# Side-chain chemistry at a minibinder interface with ClpS

This site asks a binder to accommodate nonpolar side chains, charges of both signs and backbone hydrogen-bonding groups, spread across a helix, a strand and a lysine-rich N-terminal tail. The target is an adaptor protein ClpS core domain-containing protein from the Bacteroidota/Chlorobiota group, and the binder is a 93-residue miniprotein. All structures and binding effects here are computed, and none is measured.

Target sequence: MTSKEIKRKQSGNPGNDSAKDNFLILHNDNVHSFDYVTHALIEICEHTFEQASQCTLITHYKGKCDIKKGGLKALKPLKDALTERNLNATIN

Starting binder sequence: NISAEEVLREALVLADFFKDEDKGTLWMRLAVIMPTPKGIHVFEANYDLDGSSLDEIFEEFRRELVEDLEEYGVEEPERVAEEVVRRLRRRLQ

Computed backbone of the complex, before any changes:
């Protein structure tokens, strides 16, 4: 499997520290089922079923998926909740 | 190389919107998962919707996808990219 990822930003805010762009990243594992991961994303990240299933597919085929974007303060509780579900989640 | 027909028959197109939790702005994720001679390949692009029309975003995605398809041995990359974009637009309607 191979992948290419492009991130394009159209606005360049010079906001220091408080405006840093962070992503919550889900990493693939070979342990959890599609349904397990998808439902965790719905419950924790408030994804629709469609969004969660798409993120689960990208994670499977690409090895990881950006599942939320925001500041560290907003993302850390989500990362911690995913970790409590035994999922491999990081914040860039 | 792989034919346009085989790629388009097997391709999975993905599109959604997600909100920047800090700024409240919208981002759009576009992706295609497809077979290539190098195996299953994912092409993904994420766009900040601030300041760009959807048409501008889809044209940028098409252009970048053409280059990626050429790199990965997909025949008729312009035609494949155009059809992928058409499918993505339908998913967002």
């Amino acid at each position: 499997m191979t992948s290419k990822e492009i991130k394009r930003k159209q606005s360049g805010n010079p906001g220091n520290d408080s405006a840093k762009d962070n992503f919550l990243i889900l990493h693939n594992d070979n342990v959890h089922s599609f349904d397990y991961v998808t439902h965790a994303l719905i419950e924790i990240c408030e994804h629709t079923f469609e969004q969660a299933s798409q993120c689960t597919l990208i994670t499977h085929y690409k090895g990881k998926c950006d599942i939320k974007k925001g500041g560290l303060k907003a993302l850390k509780p989500l990362k911690d909740a995913l970790t409590e579900r035994n999922l491999n989640a990081t914040i860039n | 190389n792989i034919s346009a027909e085989e790629v388009l028959r097997e391709a999975l197109v993905l599109a959604d919107f997600f909100k920047d939790e800090d700024k409240g702005t919208l981002w759009m994720r576009l992706a295609v998962i497809m077979p290539t001679p190098k195996g299953i390949h994912v092409f993904e692009a994420n766009y900040d919707l601030d300041g760009s029309s959807l048409d501008e975003i889809f044209e940028e995605f098409r252009r970048e996808l053409v280059e990626d398809l050429e790199e990965y041995g997909v025949e008729e990359p312009e035609r494949v990219a155009e059809e992928v974009v058409r499918r993505l637009r339908r998913r967002l309607q």

Each candidate is compared with the baseline, the best design so far, which is initially the starting binder. Residues belong to the binder unless marked as the target's.

## Trp19 and Pro20

With tryptophan in place of Lys19 and proline in place of Asp20, predicted affinity decreases sharply. In the baseline's first strand, Lys19 only grazes target Lys69, while Asp20 forms a salt bridge with it. The candidate has no reliable bound structure. Proline removes both a charge and a backbone NH, a plausible cost, although tryptophan may contribute.

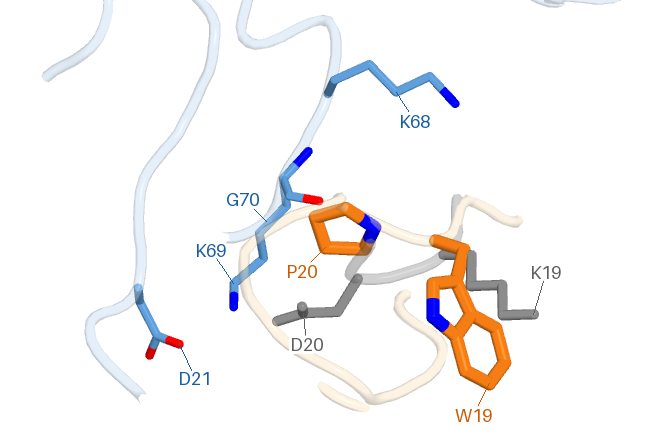
Pro20 and Trp19 overlaid on the baseline pose near target Asp21 and Lys69, with old side chains gray, new ones orange and target residues blue. These views use one predicted model apiece and draw its polar contacts as dashes; a bond that most other predictions lack is treated as absent in the text.

## Leu15, Val40 and Thr44

A candidate with leucine in place of Ala15, valine in place of Ile40 and threonine in place of Glu44 is less likely to bind, by the model. Positions 15 and 40 keep their contacts. On the third strand, position 44 exchanges its salt bridge to target Lys62 for a hydrogen bond, and elsewhere Arg91 loses its hydrogen bond to target Gln54. Either change could matter.

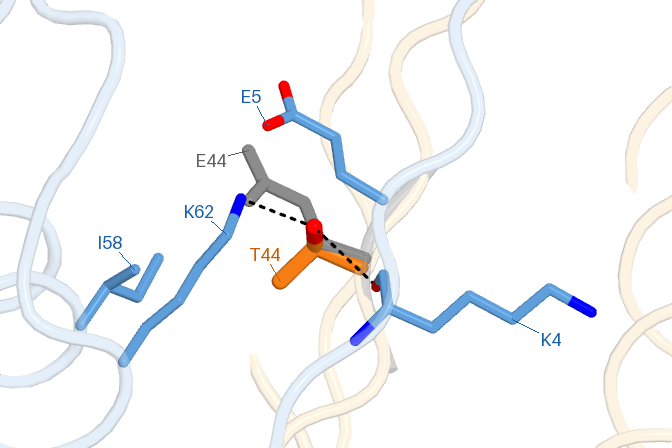
Threonine in place of Glu44, near target Lys4, Glu5 and Lys62.

## Tyr42 and Val46

Tyrosine in place of Val42 and valine in place of Asn46 decrease predicted affinity. Both third-strand positions retain their backbone pairing with the target's tail, but Tyr42 rests against target Ile58 instead of target Tyr61. His41 also loses a hydrogen bond to the backbone of target Thr2, suggesting that the larger ring may disturb the local fit.

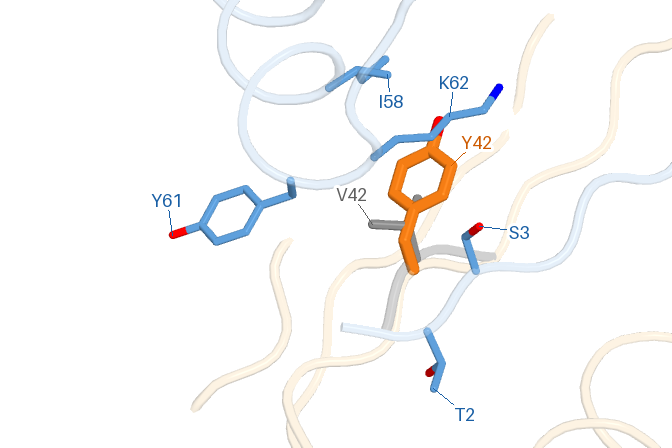
Tyrosine in place of Val42, beside target Ile58, Tyr61 and Lys62.

## Tyr31 and Thr38

Predicted affinity decreases greatly with tyrosine in place of Ala31 and threonine in place of Lys38. Ala31, on the second strand, originally brushes target Ile58, and loop residue Lys38 lies just within reach of target Thr2. No dependable complex emerges, perhaps because position 31 has too little room for a ring.

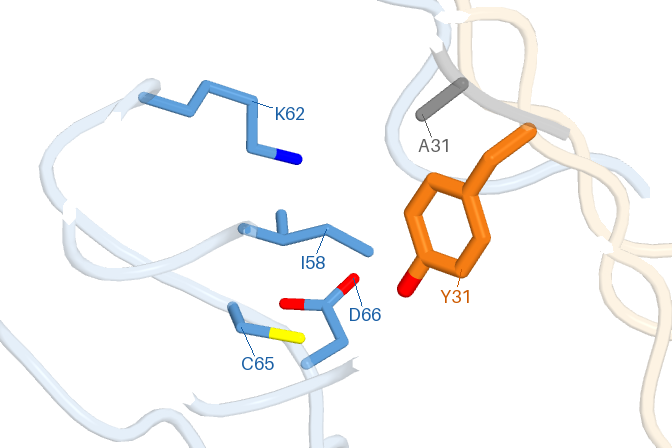
Tyrosine in place of Ala31, with target Ile58, Lys62, Cys65 and Asp66.

## Glu19 and Lys44

Glutamate in place of Lys19 and lysine in place of Glu44 make binding much less likely, by the model. Both mutations reverse a charge, and the binder's placement becomes uncertain. Glu44 pairs with target Lys62 in the baseline, so lysine could turn attraction into repulsion. The effect at position 19, a marginal contact, is unresolved.

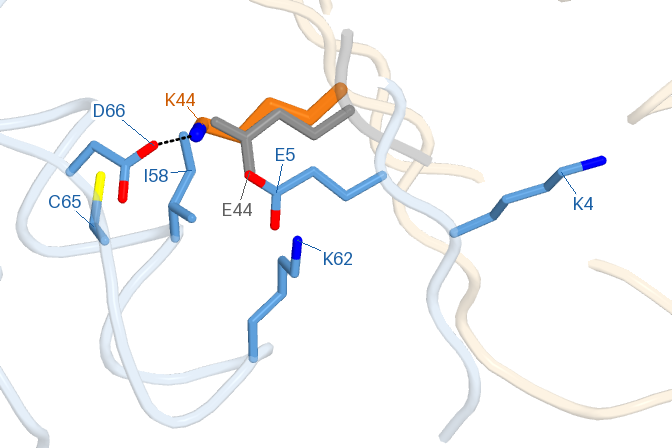
Lysine in place of Glu44, near target Glu5, Lys62 and Asp66.

## Gln18 and Gly45

With glutamine in place of Phe18 and glycine in place of Ala45, predicted affinity is essentially unchanged. The ring's packing against target Phe23 and Lys69 gives way to glancing contacts, and the binder shifts. Hydrogen bonds to target Thr2 disappear, while Asp48 and Asp68 gain salt bridges to target Lys69 and Lys7, respectively. These changes may offset one another, and the baseline stays.

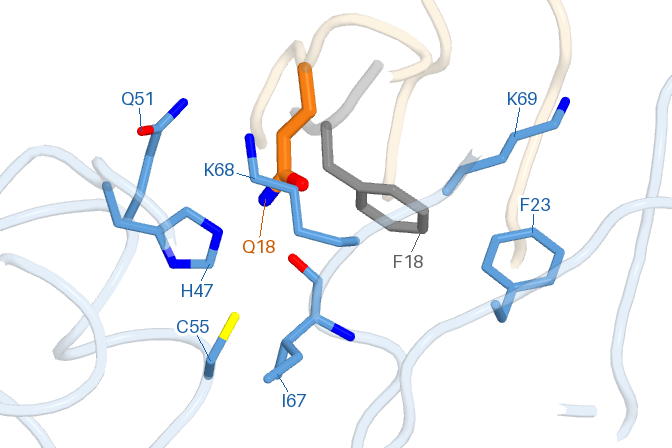
Glutamine in place of Phe18, among target Phe23, Gln51, Ile67 and Lys69.

## Arg44 and Lys72

Arginine in place of Glu44, together with lysine in place of Tyr72, produces a large decrease in predicted affinity. The original residues contact target Lys62 and Thr2, respectively, but the candidate cannot be placed reliably. Added positive charge probably suits neither target Lys62 nor the basic tail.

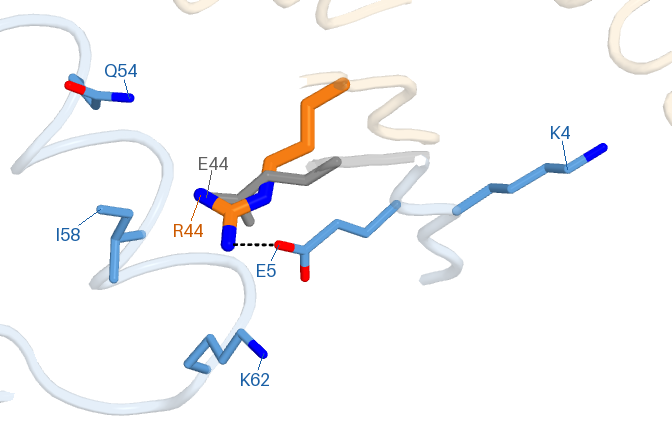
Arginine in place of Glu44, with target Lys4, Glu5 and Lys62.

## Glu27 and Asn48

The model finds binding less likely with glutamate in place of Trp27 and asparagine in place of Asp48. On the second strand, Trp27 lies against target Arg8, Lys9 and Lys69, whereas Glu27 forms salt bridges with target Arg8 and Lys69. The backbone hydrogen bond at position 48 moves from target Arg8 to target Lys9. The new charge pairs may not repay the loss of the broad indole surface.

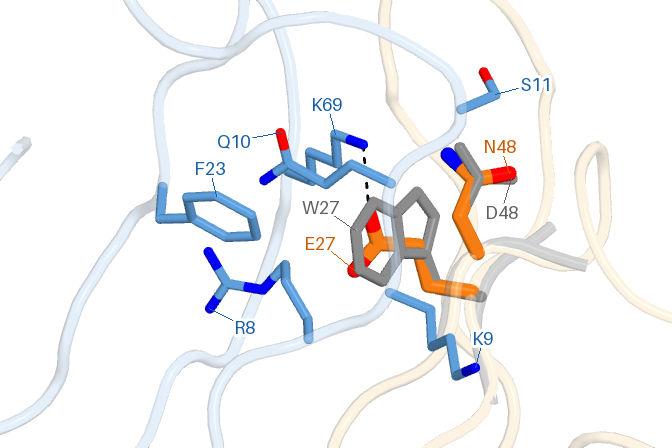
Glutamate in place of Trp27 and asparagine in place of Asp48, near target Arg8, Lys9 and Lys69.

## Leu31 and Ala44

Leucine in place of Ala31 and alanine in place of Glu44 decrease predicted affinity steeply, leaving no trustworthy bound arrangement. Leucine adds bulk beside target Ile58, and alanine cannot offer target Lys62 a polar partner. Crowding, the missing interaction or both could be responsible.

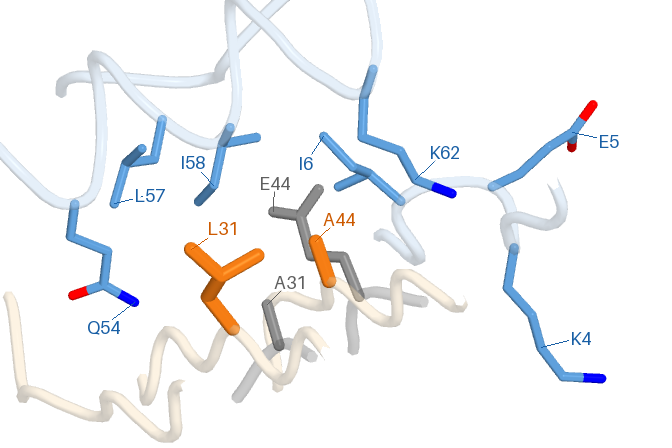
Leucine in place of Ala31 and alanine in place of Glu44, with target Ile58 and Lys62.

## Glu18 and Asp19

With glutamate in place of Phe18 and aspartate in place of Lys19, the candidate is far less likely to bind, by the model. Its contacts cannot be assigned. The mutations remove a ring that meets target Phe23 and Lys69 and create an acidic run from positions 18 to 22, which may be costly to bury.

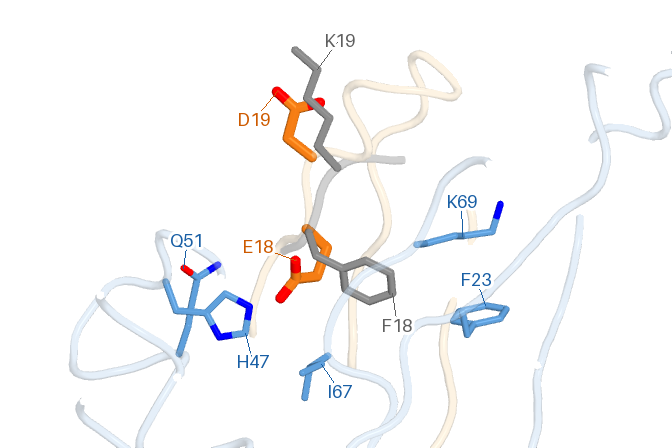
Glu18 and Asp19 superimposed on the baseline pose, near target Phe23, Ile67 and Lys69.

## Val14, Trp43 and Pro48

Predicted affinity decreases sharply with valine in place of Leu14, tryptophan in place of Phe43 and proline in place of Asp48. In the baseline, Leu14 sits against target Gln54 and Ile58, Phe43 meets target Lys4 and Ile6, and Asp48 pairs with the backbone of target Arg8. Proline could disrupt that pairing, but without a credible complex the cause remains open.

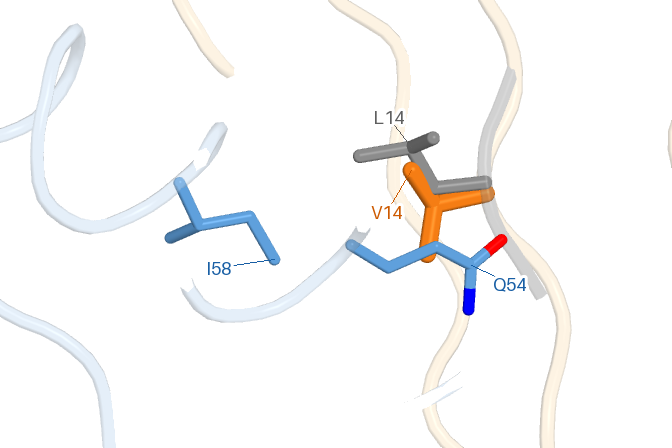
Valine in place of Leu14, overlaid on the baseline pose beside target Gln54 and Ile58.

## Met14, Val18 and His43

Methionine in place of Leu14, valine in place of Phe18 and histidine in place of Phe43 decrease predicted affinity. The original nonpolar side chains cover parts of the target's helix, strands and tail, respectively. Their replacements are more flexible, smaller or more polar and may fit less closely, though the new geometry is too uncertain to confirm this.

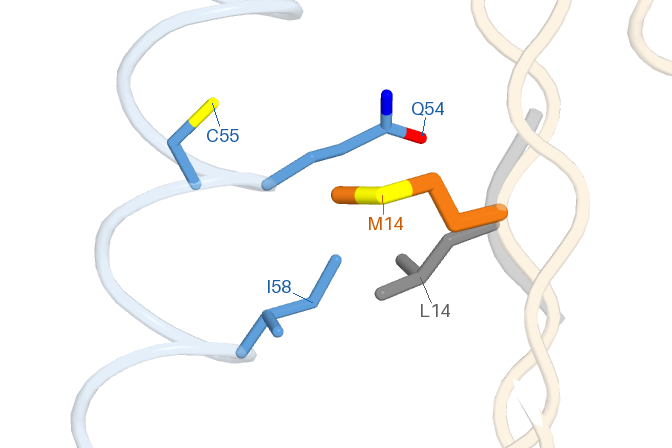
Methionine in place of Leu14, set on the baseline pose with target Gln54, Cys55 and Ile58.

## Glu51 and Asn72

With glutamate in place of Gly51 and asparagine in place of Tyr72, predicted affinity increases greatly. Loop residue Gly51 has no persistent partner, whereas Glu51 lies against target Lys9 and forms a salt bridge with it. Asn72 retains only slight contact with target Thr2, and Leu14 gains packing against target Leu57. An acid complementing the basic tail is a plausible explanation, but neither mutation is tested alone. Both enter the new baseline.

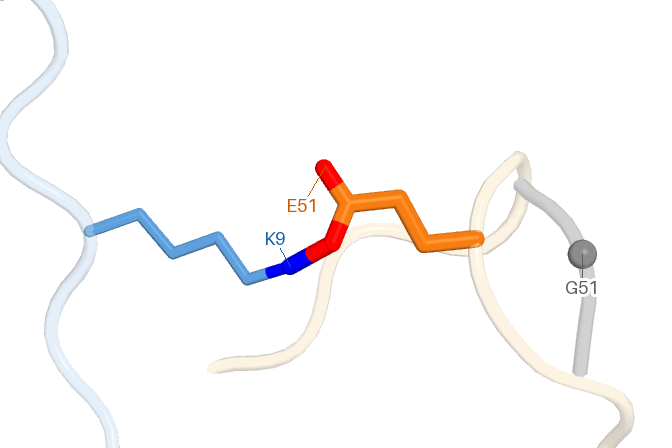
Glutamate in place of Gly51, beside target Lys9.

## Gln18, Thr44 and Met52

Glutamine in place of Phe18, threonine in place of Glu44 and methionine in place of Ser52 make binding more likely, by the model. Phe18, which in this baseline contacts target His47, Gln51 and Cys55, gives way to an amide that hydrogen-bonds to the backbone of target Ile67. Thr44 stays against target Lys62 without the salt bridge, and removes a negative charge near target Glu5 and Asp66. Position 52 makes no lasting contact before or after.

Relief of repulsion and the new hydrogen bond may both help. However, Gln18 and Thr44 each appear in an earlier candidate that brings no gain, so their value may depend on context. All three mutations are carried forward.

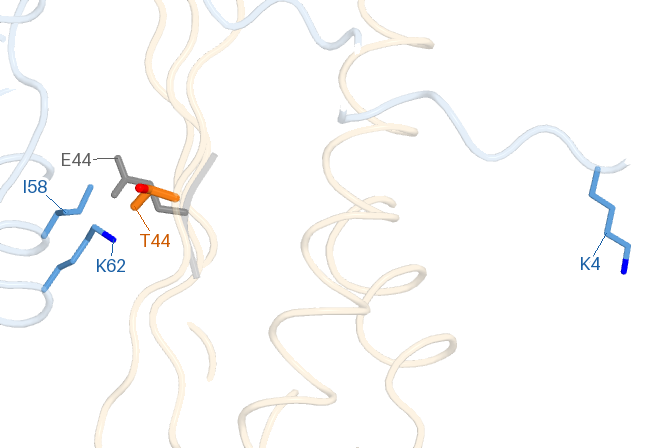
Threonine in place of Glu44, with target Lys4, Ile58 and Lys62.

## Ile17 and Tyr72

Predicted affinity increases with isoleucine in place of Phe17 and tyrosine in place of Asn72. Position 17 loses its backbone hydrogen bond to target Gln51. The restored tyrosine hydrogen-bonds to the backbone of target Thr2, where Asn72 has no stable contact. On the same helix, Glu64 gains a salt bridge with target Lys4 and Glu71 a hydrogen bond to the backbone of target Met1, suggesting a better hold on the tail. Both mutations join the baseline.

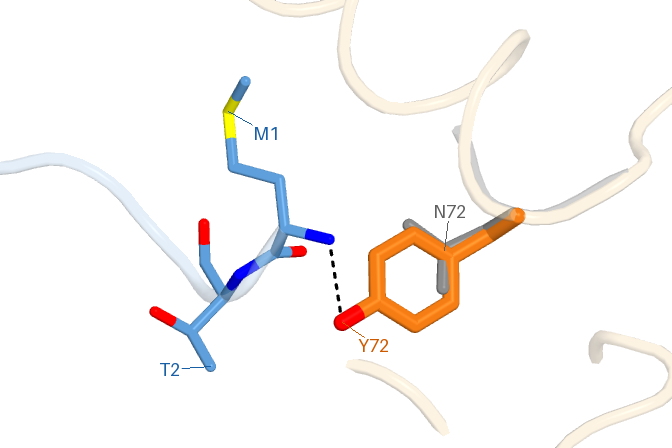
Tyrosine in place of Asn72 near target Met1 and Thr2, with the old binder overlaid on the new pose.

## Trp21, Tyr27 and Phe31

A candidate with tryptophan in place of Glu21, tyrosine in place of Trp27 and phenylalanine in place of Ala31 is much less likely to bind, by the model. In the baseline, Glu21 forms a salt bridge with target Lys68, Trp27 covers target Phe23 and Ile67 through Lys69, and Ala31 fits against target Ile58. No reliable complex is found. Lost charge pairing, reduced ring surface and crowding are all possible causes, and the baseline is retained.

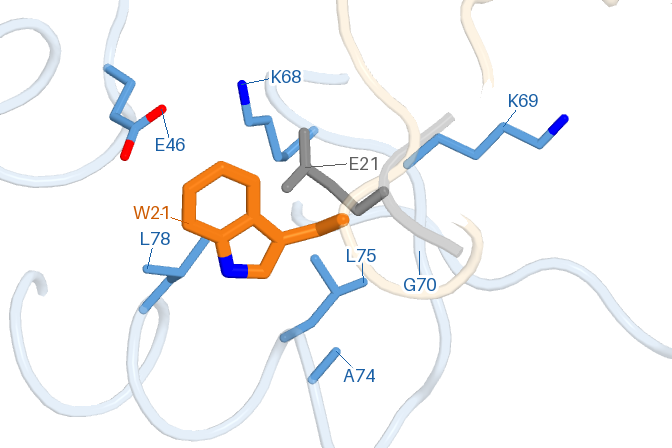
Tryptophan in place of Glu21, near target Lys68, Lys69 and Leu75.

## The resulting design and the site's preferences

The best design overall carries Ile17, Gln18, Thr44, Glu51 and Met52. Its predicted affinity is far higher than that of the starting binder, and its interface is modelled with confidence.

Final binder sequence: NISAEEVLREALVLADIQKDEDKGTLWMRLAVIMPTPKGIHVFTANYDLDEMSLDEIFEEFRRELVEDLEEYGVEEPERVAEEVVRRLRRRLQ

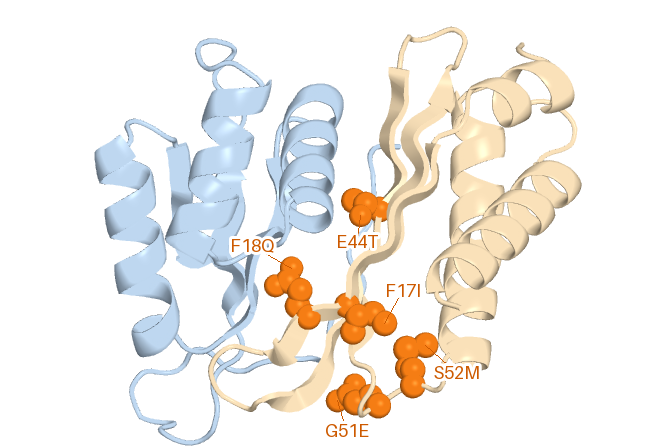
The whole final complex, with the target pale blue, the binder pale orange and side chains that differ from the start as orange spheres.

Against the target's helix, the predictions favor aliphatic side chains: Leu14, Ala31, Ile33, Ile40 and Val42 cover the surface around target Ile58 and Tyr61. Along the target's strand, they favor the broad ring of Trp27, an acid at position 21 for target Lys68, and hydrogen bonds to the backbone from Gln18 and Arg29. Position 44 accommodates glutamate or, in the final context, neutral threonine beside target Lys62.

For the basic tail, the favored partners are aromatic and acidic, including Phe43, Tyr47, Tyr72, Glu64 and Glu71. Glu51 fits this pattern and accompanies the largest predicted gain, although its salt bridge to target Lys9 is not among the final contacts.

The predictions disfavor candidates with bulk at position 31, tyrosine at 42, positive charge at 44, or proline at strand positions 20 and 48. Because every candidate combines mutations, these preferences are inferences, best supported where the pattern repeats: a small side chain at position 31 and no positive charge at position 44.